# A nanobody against a Bacteroidota acyl carrier protein

The target was an acyl carrier protein from Bacteroidota: MNEERYHQLRDIIQIYLPEDVSVTDISKESHFTNELNINSAHLVDIVLDVEDAFDIMLENEDMEQMQTVGDALDIIETKLAKK

The starting binder was a nanobody (VHH): QVQLVESGGGLVQPGGSLRLSCAASGFTFSGDDIRAMGWFRQAPGQGLEAVAAIDLRSGLTYYADSVKGRFTISRDNSKNTLYLQMNSLRAEDTAVYYCAAVAPRGRLFGGDPDYWGQGTLVTVSS

Structure prediction before any mutation:
Amino acid sequence: MNEERYHQLRDIIQIYLPEDVSVTDISKESHFTNELNINSAHLVDIVLDVEDAFDIMLENEDMEQMQTVGDALDIIETKLAKK
Amino acid sequence: QVQLVESGGGLVQPGGSLRLSCAASGFTFSGDDIRAMGWFRQAPGQGLEAVAAIDLRSGLTYYADSVKGRFTISRDNSKNTLYLQMNSLRAEDTAVYYCAAVAPRGRLFGGDPDYWGQGTLVTVSS
Repeated sequence: MNEERYHQLRDIIQIYLPEDVSVTDISKESHFTNELNINSAHLVDIVLDVEDAFDIMLENEDMEQMQTVGDALDIIETKLAKK
Repeated sequence: QVQLVESGGGLVQPGGSLRLSCAASGFTFSGDDIRAMGWFRQAPGQGLEAVAAIDLRSGLTYYADSVKGRFTISRDNSKNTLYLQMNSLRAEDTAVYYCAAVAPRGRLFGGDPDYWGQGTLVTVSS
């Protein structure tokens, strides 16, 4: 169980939430843009923050697959396993 | 000390192409001083709009939906220059285009970039 990594990811995402979305609305099934209403341009900043926090490098294919919070967590887990 | 200087703007017809350049000095793209760079634009009377970005470490790129498939961001580390190739230009692409850069832990689109160029005007008109 990667609960610690999930909490780290949620802390990053929280920075970019619009004022009308609470961090308590985040779940692994949450879509970044469709449900959390995160600006699509801010996804690049989330990727940069994730790369820094987990010391990994993400690729364009990863960003394209990253639609939900759970997708992002799976990508992080995969990149960490390959370090 | 860090300077970003845009060039390549001008008047172009709809459907035409332009290539913008952003010559960087005071750091190298291969170094650790700057994590990411991007292009913004501002049409007259409008706010700043994110256009494209590149992660200088990973090479990951981002494009706004309005420019996907038409614009390409790239860089040449040996020339320390960022590029924006703009194809299939439309009237709504008319704007001043700005190059911007962020140091590590900086935010490119979700905050205020650390460094900005002076801007270069692109006018798309028949």

The site was largely helical. It combined the target's nonpolar A41, V44, L48 and M63 with its acidic D45, D49, E51 and D52, bordered by Y16 and by a loop running from D55 to E59. The binder approached with all three CDRs, and its residues are numbered sequentially rather than by an antibody scheme.

All structures and outcomes here were predicted, and none was measured. Each step was compared with the reference, meaning the best design up to that point.

## The nonpolar patch and its acidic border

Step 1 combined S58G and F109S. Binder S58 in CDR2 had rested against target M57, while F109 in CDR3 had covered target A41 and V44 and made backbone hydrogen bonds to H42 and D45. Basically, the pair pushed predicted binding sharply downward. The variant could not be placed reliably on the target, so no contacts explained the loss. Removal of the aromatic ring and a looser CDR2 were both plausible causes.

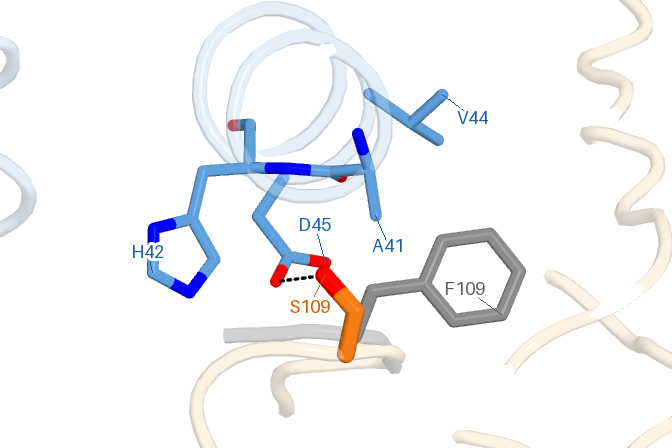
F109S is shown with the old side chain in gray, the new one in orange, and target A41, H42, V44 and D45 in blue. Throughout, dashed lines are the polar contacts of just the one model drawn; only those that persist from model to model count as bonds in the text.

Step 2 made D55A and L60F in CDR2. Binder D55 had touched target L48, close to the like charge of E51, and binder L60 had lain against target L58, E59, N60 and M63. Per the model, the pair probably boosted affinity, and it entered the reference. A55 only grazed target L48 and E51, F60 met target V44, V47 and M63, and binder R57 gained a salt bridge to target D55. Relief of charge repulsion or better nonpolar packing could each have helped.

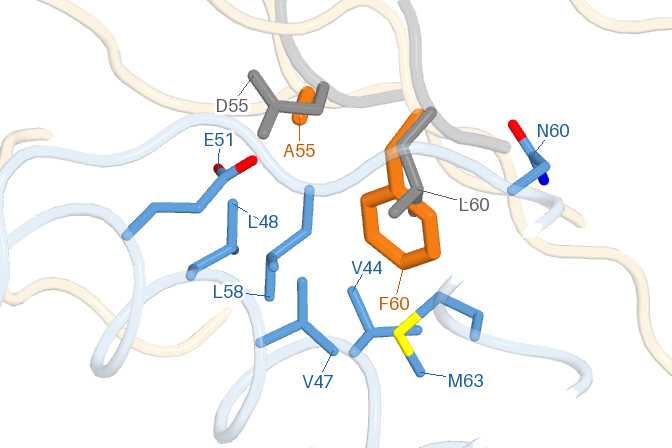
L60F and D55A are shown with target V44, V47, L48, E51 and M63.

Step 3 paired R35Y with L108I. Binder R35 in CDR1 had formed salt bridges with target D49 and D52, leaned on L48 and hydrogen-bonded to its backbone. Binder L108 in CDR3 had made a backbone hydrogen bond to target D45. With these mutations, the binder was expected to bind far less tightly. Y35 touched only target D52, while I108 kept its bond and added target V44. Losing the arginine's charge pairing seemed the likelier cause, although binder R105 picked up target D52 and neither mutation was tested alone.

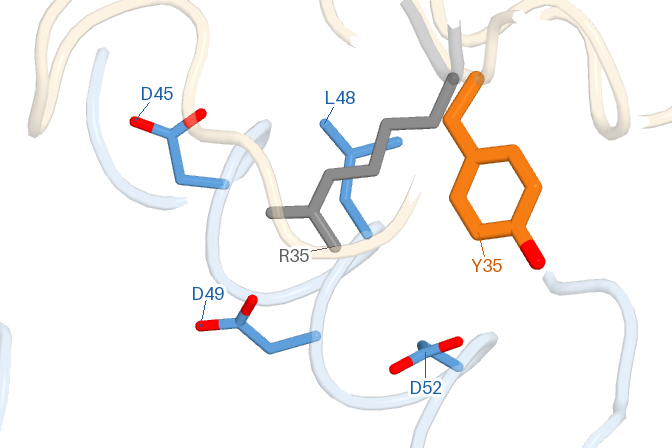
R35Y is shown with target D45, L48, D49 and D52.

## CDR2 beside target V44

Step 4 was F60P, replacing the binder ring that had covered target V44, V47 and M63. Following this mutation, the binder was predicted to bind much more weakly. P60 met target L58, E59 and M63, and binder R57 lost its salt bridge. The starting leucine had touched much the same residues, so proline's short reach or its constraint on the backbone may have mattered more than the change of partners.

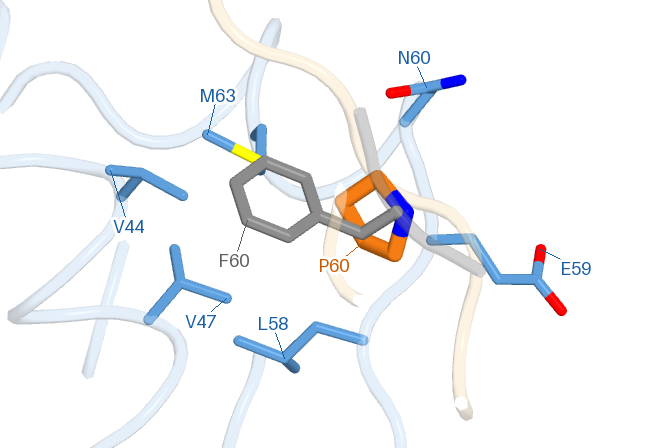
F60P is shown with target V44, V47, L58, E59, N60 and M63.

Step 5 made Y62L, where the binder's tyrosine had rested on target A41 and V44. Where this mutation was made, computed affinity was essentially preserved, and the reference kept tyrosine. L62 touched the same residues, and binder A53 also reached target V44. Apparently an aliphatic side chain could serve here as well as an aromatic one.

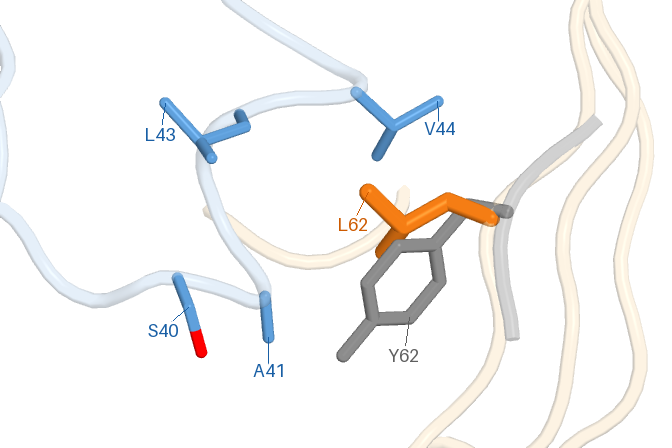
Y62L is shown with target S40, A41, L43 and V44.

Step 6 joined R57G to Y62I. Binder R57 had paired with target D55 and lain against M57, while Y62 had covered target A41 and V44. The binder with both mutations was expected to bind far less avidly than the reference. G57 lost the salt bridge and scarcely reached target M57, although I62 spread over target A41, L43, V44 and M63. The missing charge, glycine's flexibility or isoleucine's branching near the backbone might have been responsible.

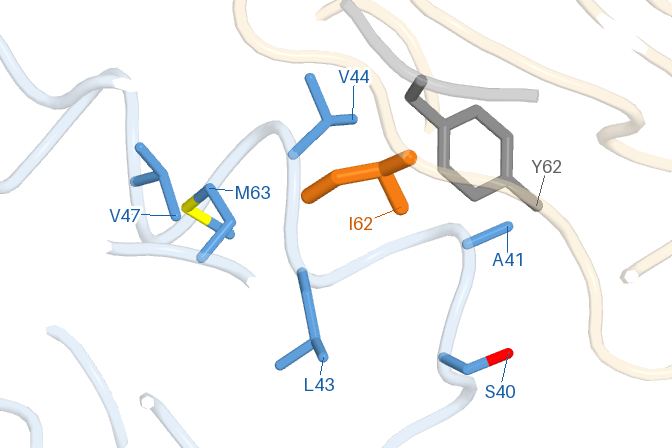
Y62I is shown with target A41, L43, V44 and M63.

## CDR3 at target D45, and the edges of the site

Step 7 introduced G110A in CDR3, where the binder's glycine had offered only a backbone hydrogen bond to target D45. In essence, the mutation pushed predicted binding upward, and it was carried forward. A110 kept the bond and settled against target Y16, H42 and D45. Its methyl group probably filled a small space and may also have steadied the loop.

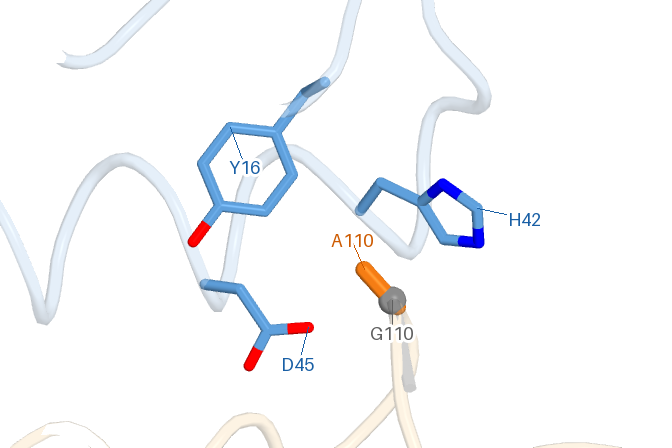
G110A is shown with target Y16, H42 and D45.

Step 8 made D33E at a CDR1 position with no lasting target contact. Per the model, it probably did not alter affinity, and the reference stayed as it was. E33 found no steady partner either, consistent with a conservative change away from the interface.

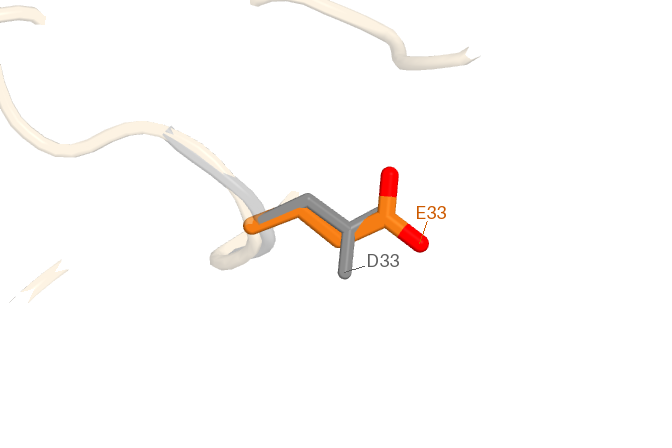
D33E is shown with no target residue near enough to be drawn.

Step 9 combined Y62V and A110H. Binder Y62 had touched target A41 and V44, and A110 had sat among target Y16, H42 and D45. With this pair, the binder was expected to bind much less tightly. V62 kept the same partners, while H110 held the backbone bond to target D45, lay against I15 and Y16, and hydrogen-bonded to the I15 backbone. Elsewhere, the binder's A36, R57 and S58 lost links to target L48, D55 and E51, respectively. A bulky histidine or a short valine may have changed how the binder sat.

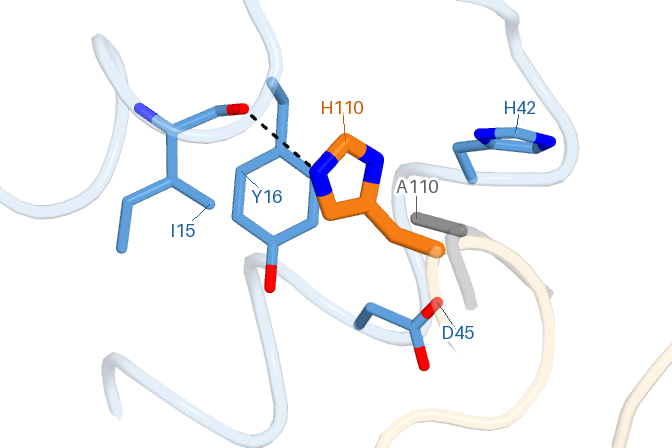
A110H is shown with target I15, Y16, H42 and D45.

Step 10 brought together S58Y, L108I and A110G. Binder S58 had hydrogen-bonded to target E51 and touched M57. L108 and A110 had made backbone bonds to target D45, with A110 also fitting against target Y16 and H42. Following these mutations, modelled binding was far weaker. Y58 lay on target E51, I56 and M57 without the hydrogen bond, and I108 and G110 held only their backbone bonds. Undoing step 7 probably accounted for part of the loss, while the share of the other mutations remained unknown.

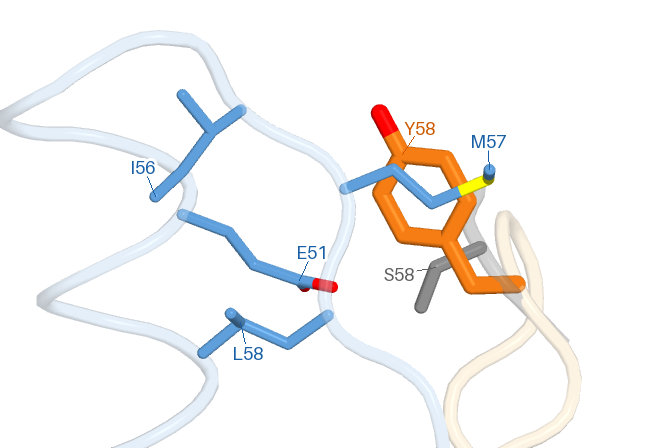
S58Y is shown with target E51, I56, M57 and L58.

## CDR2 and CDR3 along the central helix

Step 11 was the reversion F60L, removing a binder ring that had contacted target V44, V47, N60 and M63. Where leucine was restored, predicted affinity held about level, and the reference retained F60. L60 met target V47, L58, E59 and M63. Either nonpolar side chain seemed adequate, which suggested that D55A had supplied much of the gain in step 2.

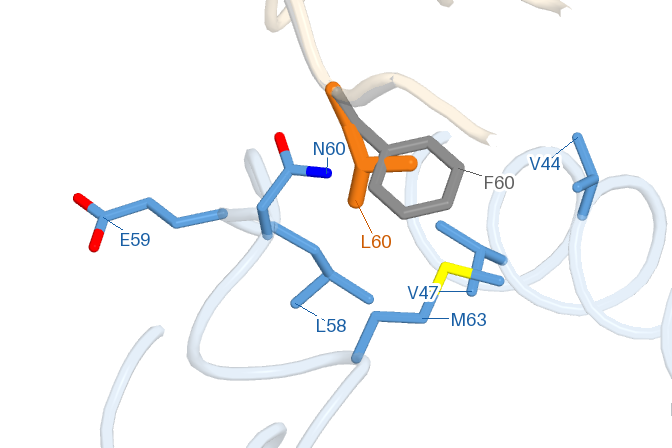
F60L is shown with target V44, V47, L58, E59, N60 and M63.

Step 12 made L108D, where the binder's leucine had contributed a backbone hydrogen bond to target D45. The binder with this mutation was predicted to bind much less avidly than the reference. D108 lost that bond and pressed against target Y16 and D45, while binder R107 let go of target Y16. Repulsion between the new carboxylate and target D45 was the likely reason. Even a residue that engaged through its backbone thus appeared sensitive to side-chain charge.

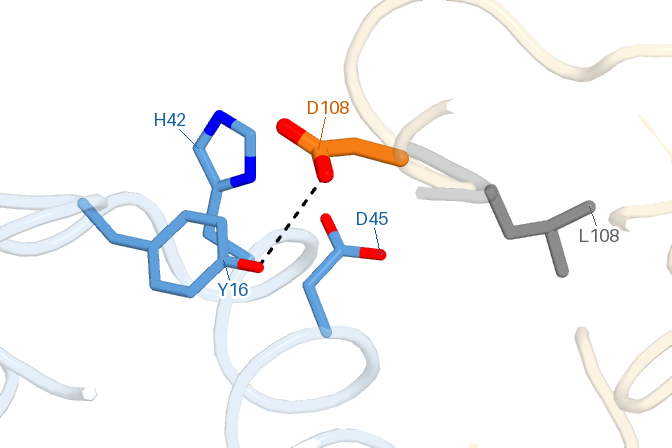
L108D is shown with target Y16, H42 and D45.

Step 13 paired L108K with F109A. Both binder residues had made backbone bonds to target D45, and F109 had also bonded to target H42 and covered A41 and V44. Basically, the pair drove computed binding steeply downward. No dependable bound structure emerged, so the new contacts were unknown. The same had happened in step 1, which also removed F109. This pointed to the ring as an anchor, although it was never changed alone.

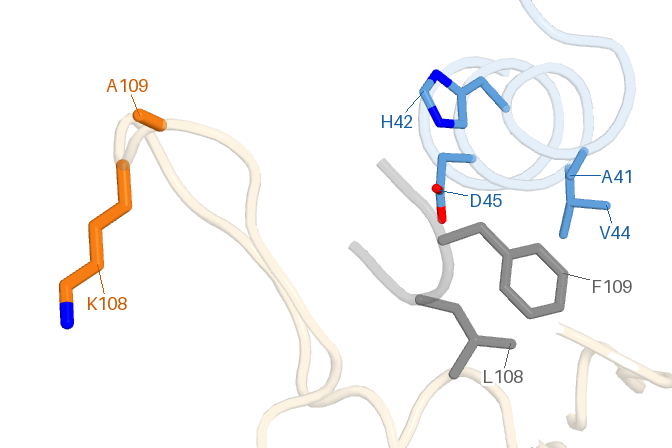
F109A and L108K are shown on the earlier design's pose, with target A41, H42, V44 and D45.

Step 14 made R57Y and R107T. Binder R57 had paired with target D55 and touched M57, while R107 had hydrogen-bonded to target Y16 and lain against Y16 and D45. Per the model, the pair probably left affinity unchanged, and it was not adopted. Y57 still touched target M57, and T107 still touched target Y16 and D45, but the salt bridge and hydrogen bond were gone. Packing may have sufficed at these positions, unless opposing effects cancelled.

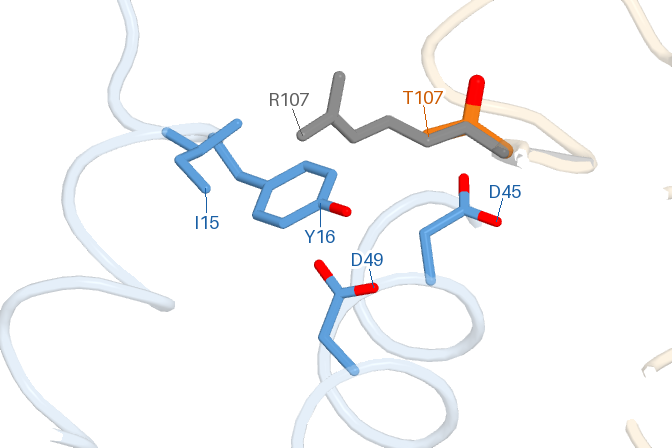
R107T is shown with target I15, Y16, D45 and D49.

## The CDR2 face over target L43, V44 and M63

Step 15 combined D33E, F60Y and Y62L. Binder D33 had lacked a steady partner, F60 had touched target V44, V47, N60 and M63, and Y62 had touched target A41 and V44. With these mutations, the binder was expected to bind more tightly, and all three entered the reference. E33 remained free, Y60 kept the ring's partners, L62 added target L43, and binder A53 reached target V44. D33E and Y62L had each been neutral earlier, so F60Y or the combination probably mattered. The contacts revealed no specific role for the new hydroxyl.

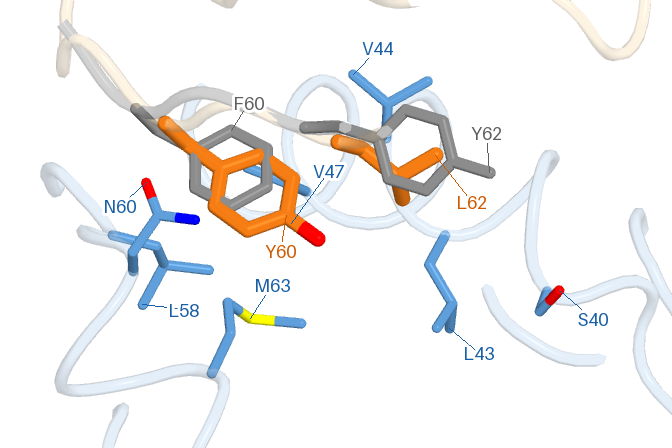
F60Y and Y62L are shown with target L43, V44, V47, N60 and M63.

Step 16 was L62K, replacing the binder leucine that had covered target A41, L43 and V44. Where this mutation was made, predicted affinity fell sharply. K62 reached the same residues, but the binder's A36, R57 and S58 lost links to target L48, D55 and E51. A charge against this nonpolar patch probably gave up favorable contact with water and disturbed the wider fit.

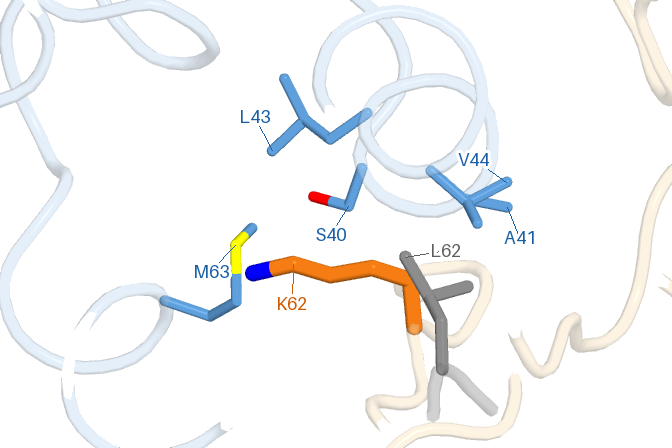
L62K is shown with target S40, A41, L43, V44 and M63.

Step 17 made A55Y, T61N and L108K. Binder A55 had grazed target L48 and E51, T61 had hydrogen-bonded to target N60 through backbone and side chain, and L108 had made its backbone bond to target D45. The binder with these mutations was expected to bind far less avidly than the reference. It shifted on the target, with Y55 lying against target V44, V47 and M63 and bonding to the backbone of L43 and V44. N61 had no steady partner, while K108 bonded to target Y16 and formed a salt bridge with D49. The large tyrosine may have displaced the binder, but the individual effects could not be separated.

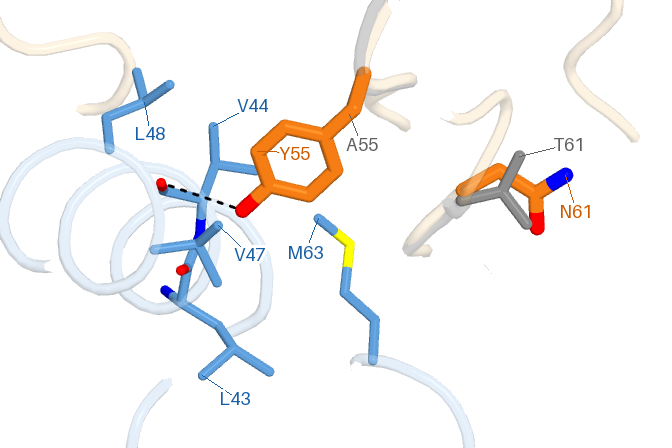
A55Y and T61N are shown with the old binder laid onto the new pose, beside target L43, V44, V47, L48 and M63.

## The whole interface

The best design came from step 15. It carried D33E, D55A, L60Y, Y62L and G110A, and was predicted to bind far better than the start, with a confidently modelled interface.

Its sequence was: QVQLVESGGGLVQPGGSLRLSCAASGFTFSGDEIRAMGWFRQAPGQGLEAVAAIALRSGYTLYADSVKGRFTISRDNSKNTLYLQMNSLRAEDTAVYYCAAVAPRGRLFAGDPDYWGQGTLVTVSS

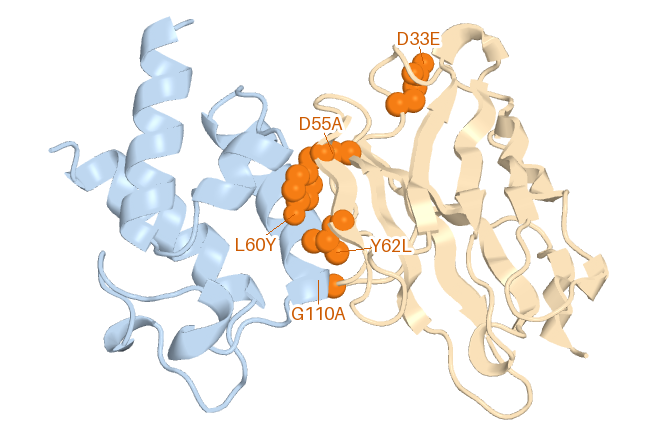
The final complex is shown with the target in pale blue, the binder in pale orange, and side chains that differ from the start as orange spheres.

The predictions favored a binder that covered the nonpolar patch around target V44 and met its acidic border with positive charge and hydrogen bonds. On the patch, that meant a sizeable aromatic or aliphatic residue at binder position 60, leucine or tyrosine at 62, and probably the ring of F109. At the border, binder R35 paired with target D49 and D52, S58 bonded to target E51, and the backbone of binder residues 108 to 110 held target D45. Binder T61 added hydrogen bonds to target N60. Small, neutral alanine was favored at binder positions 55 and 110, whereas 33, 57 and 107 tolerated some change.

The predictions most clearly disfavored proline at binder position 60, lysine at 62 and aspartate at 108. Combined mutations gave less direct grounds for avoiding an acid at 55, bulky rings at 55, 58 or 110, and the removal of R35 or F109.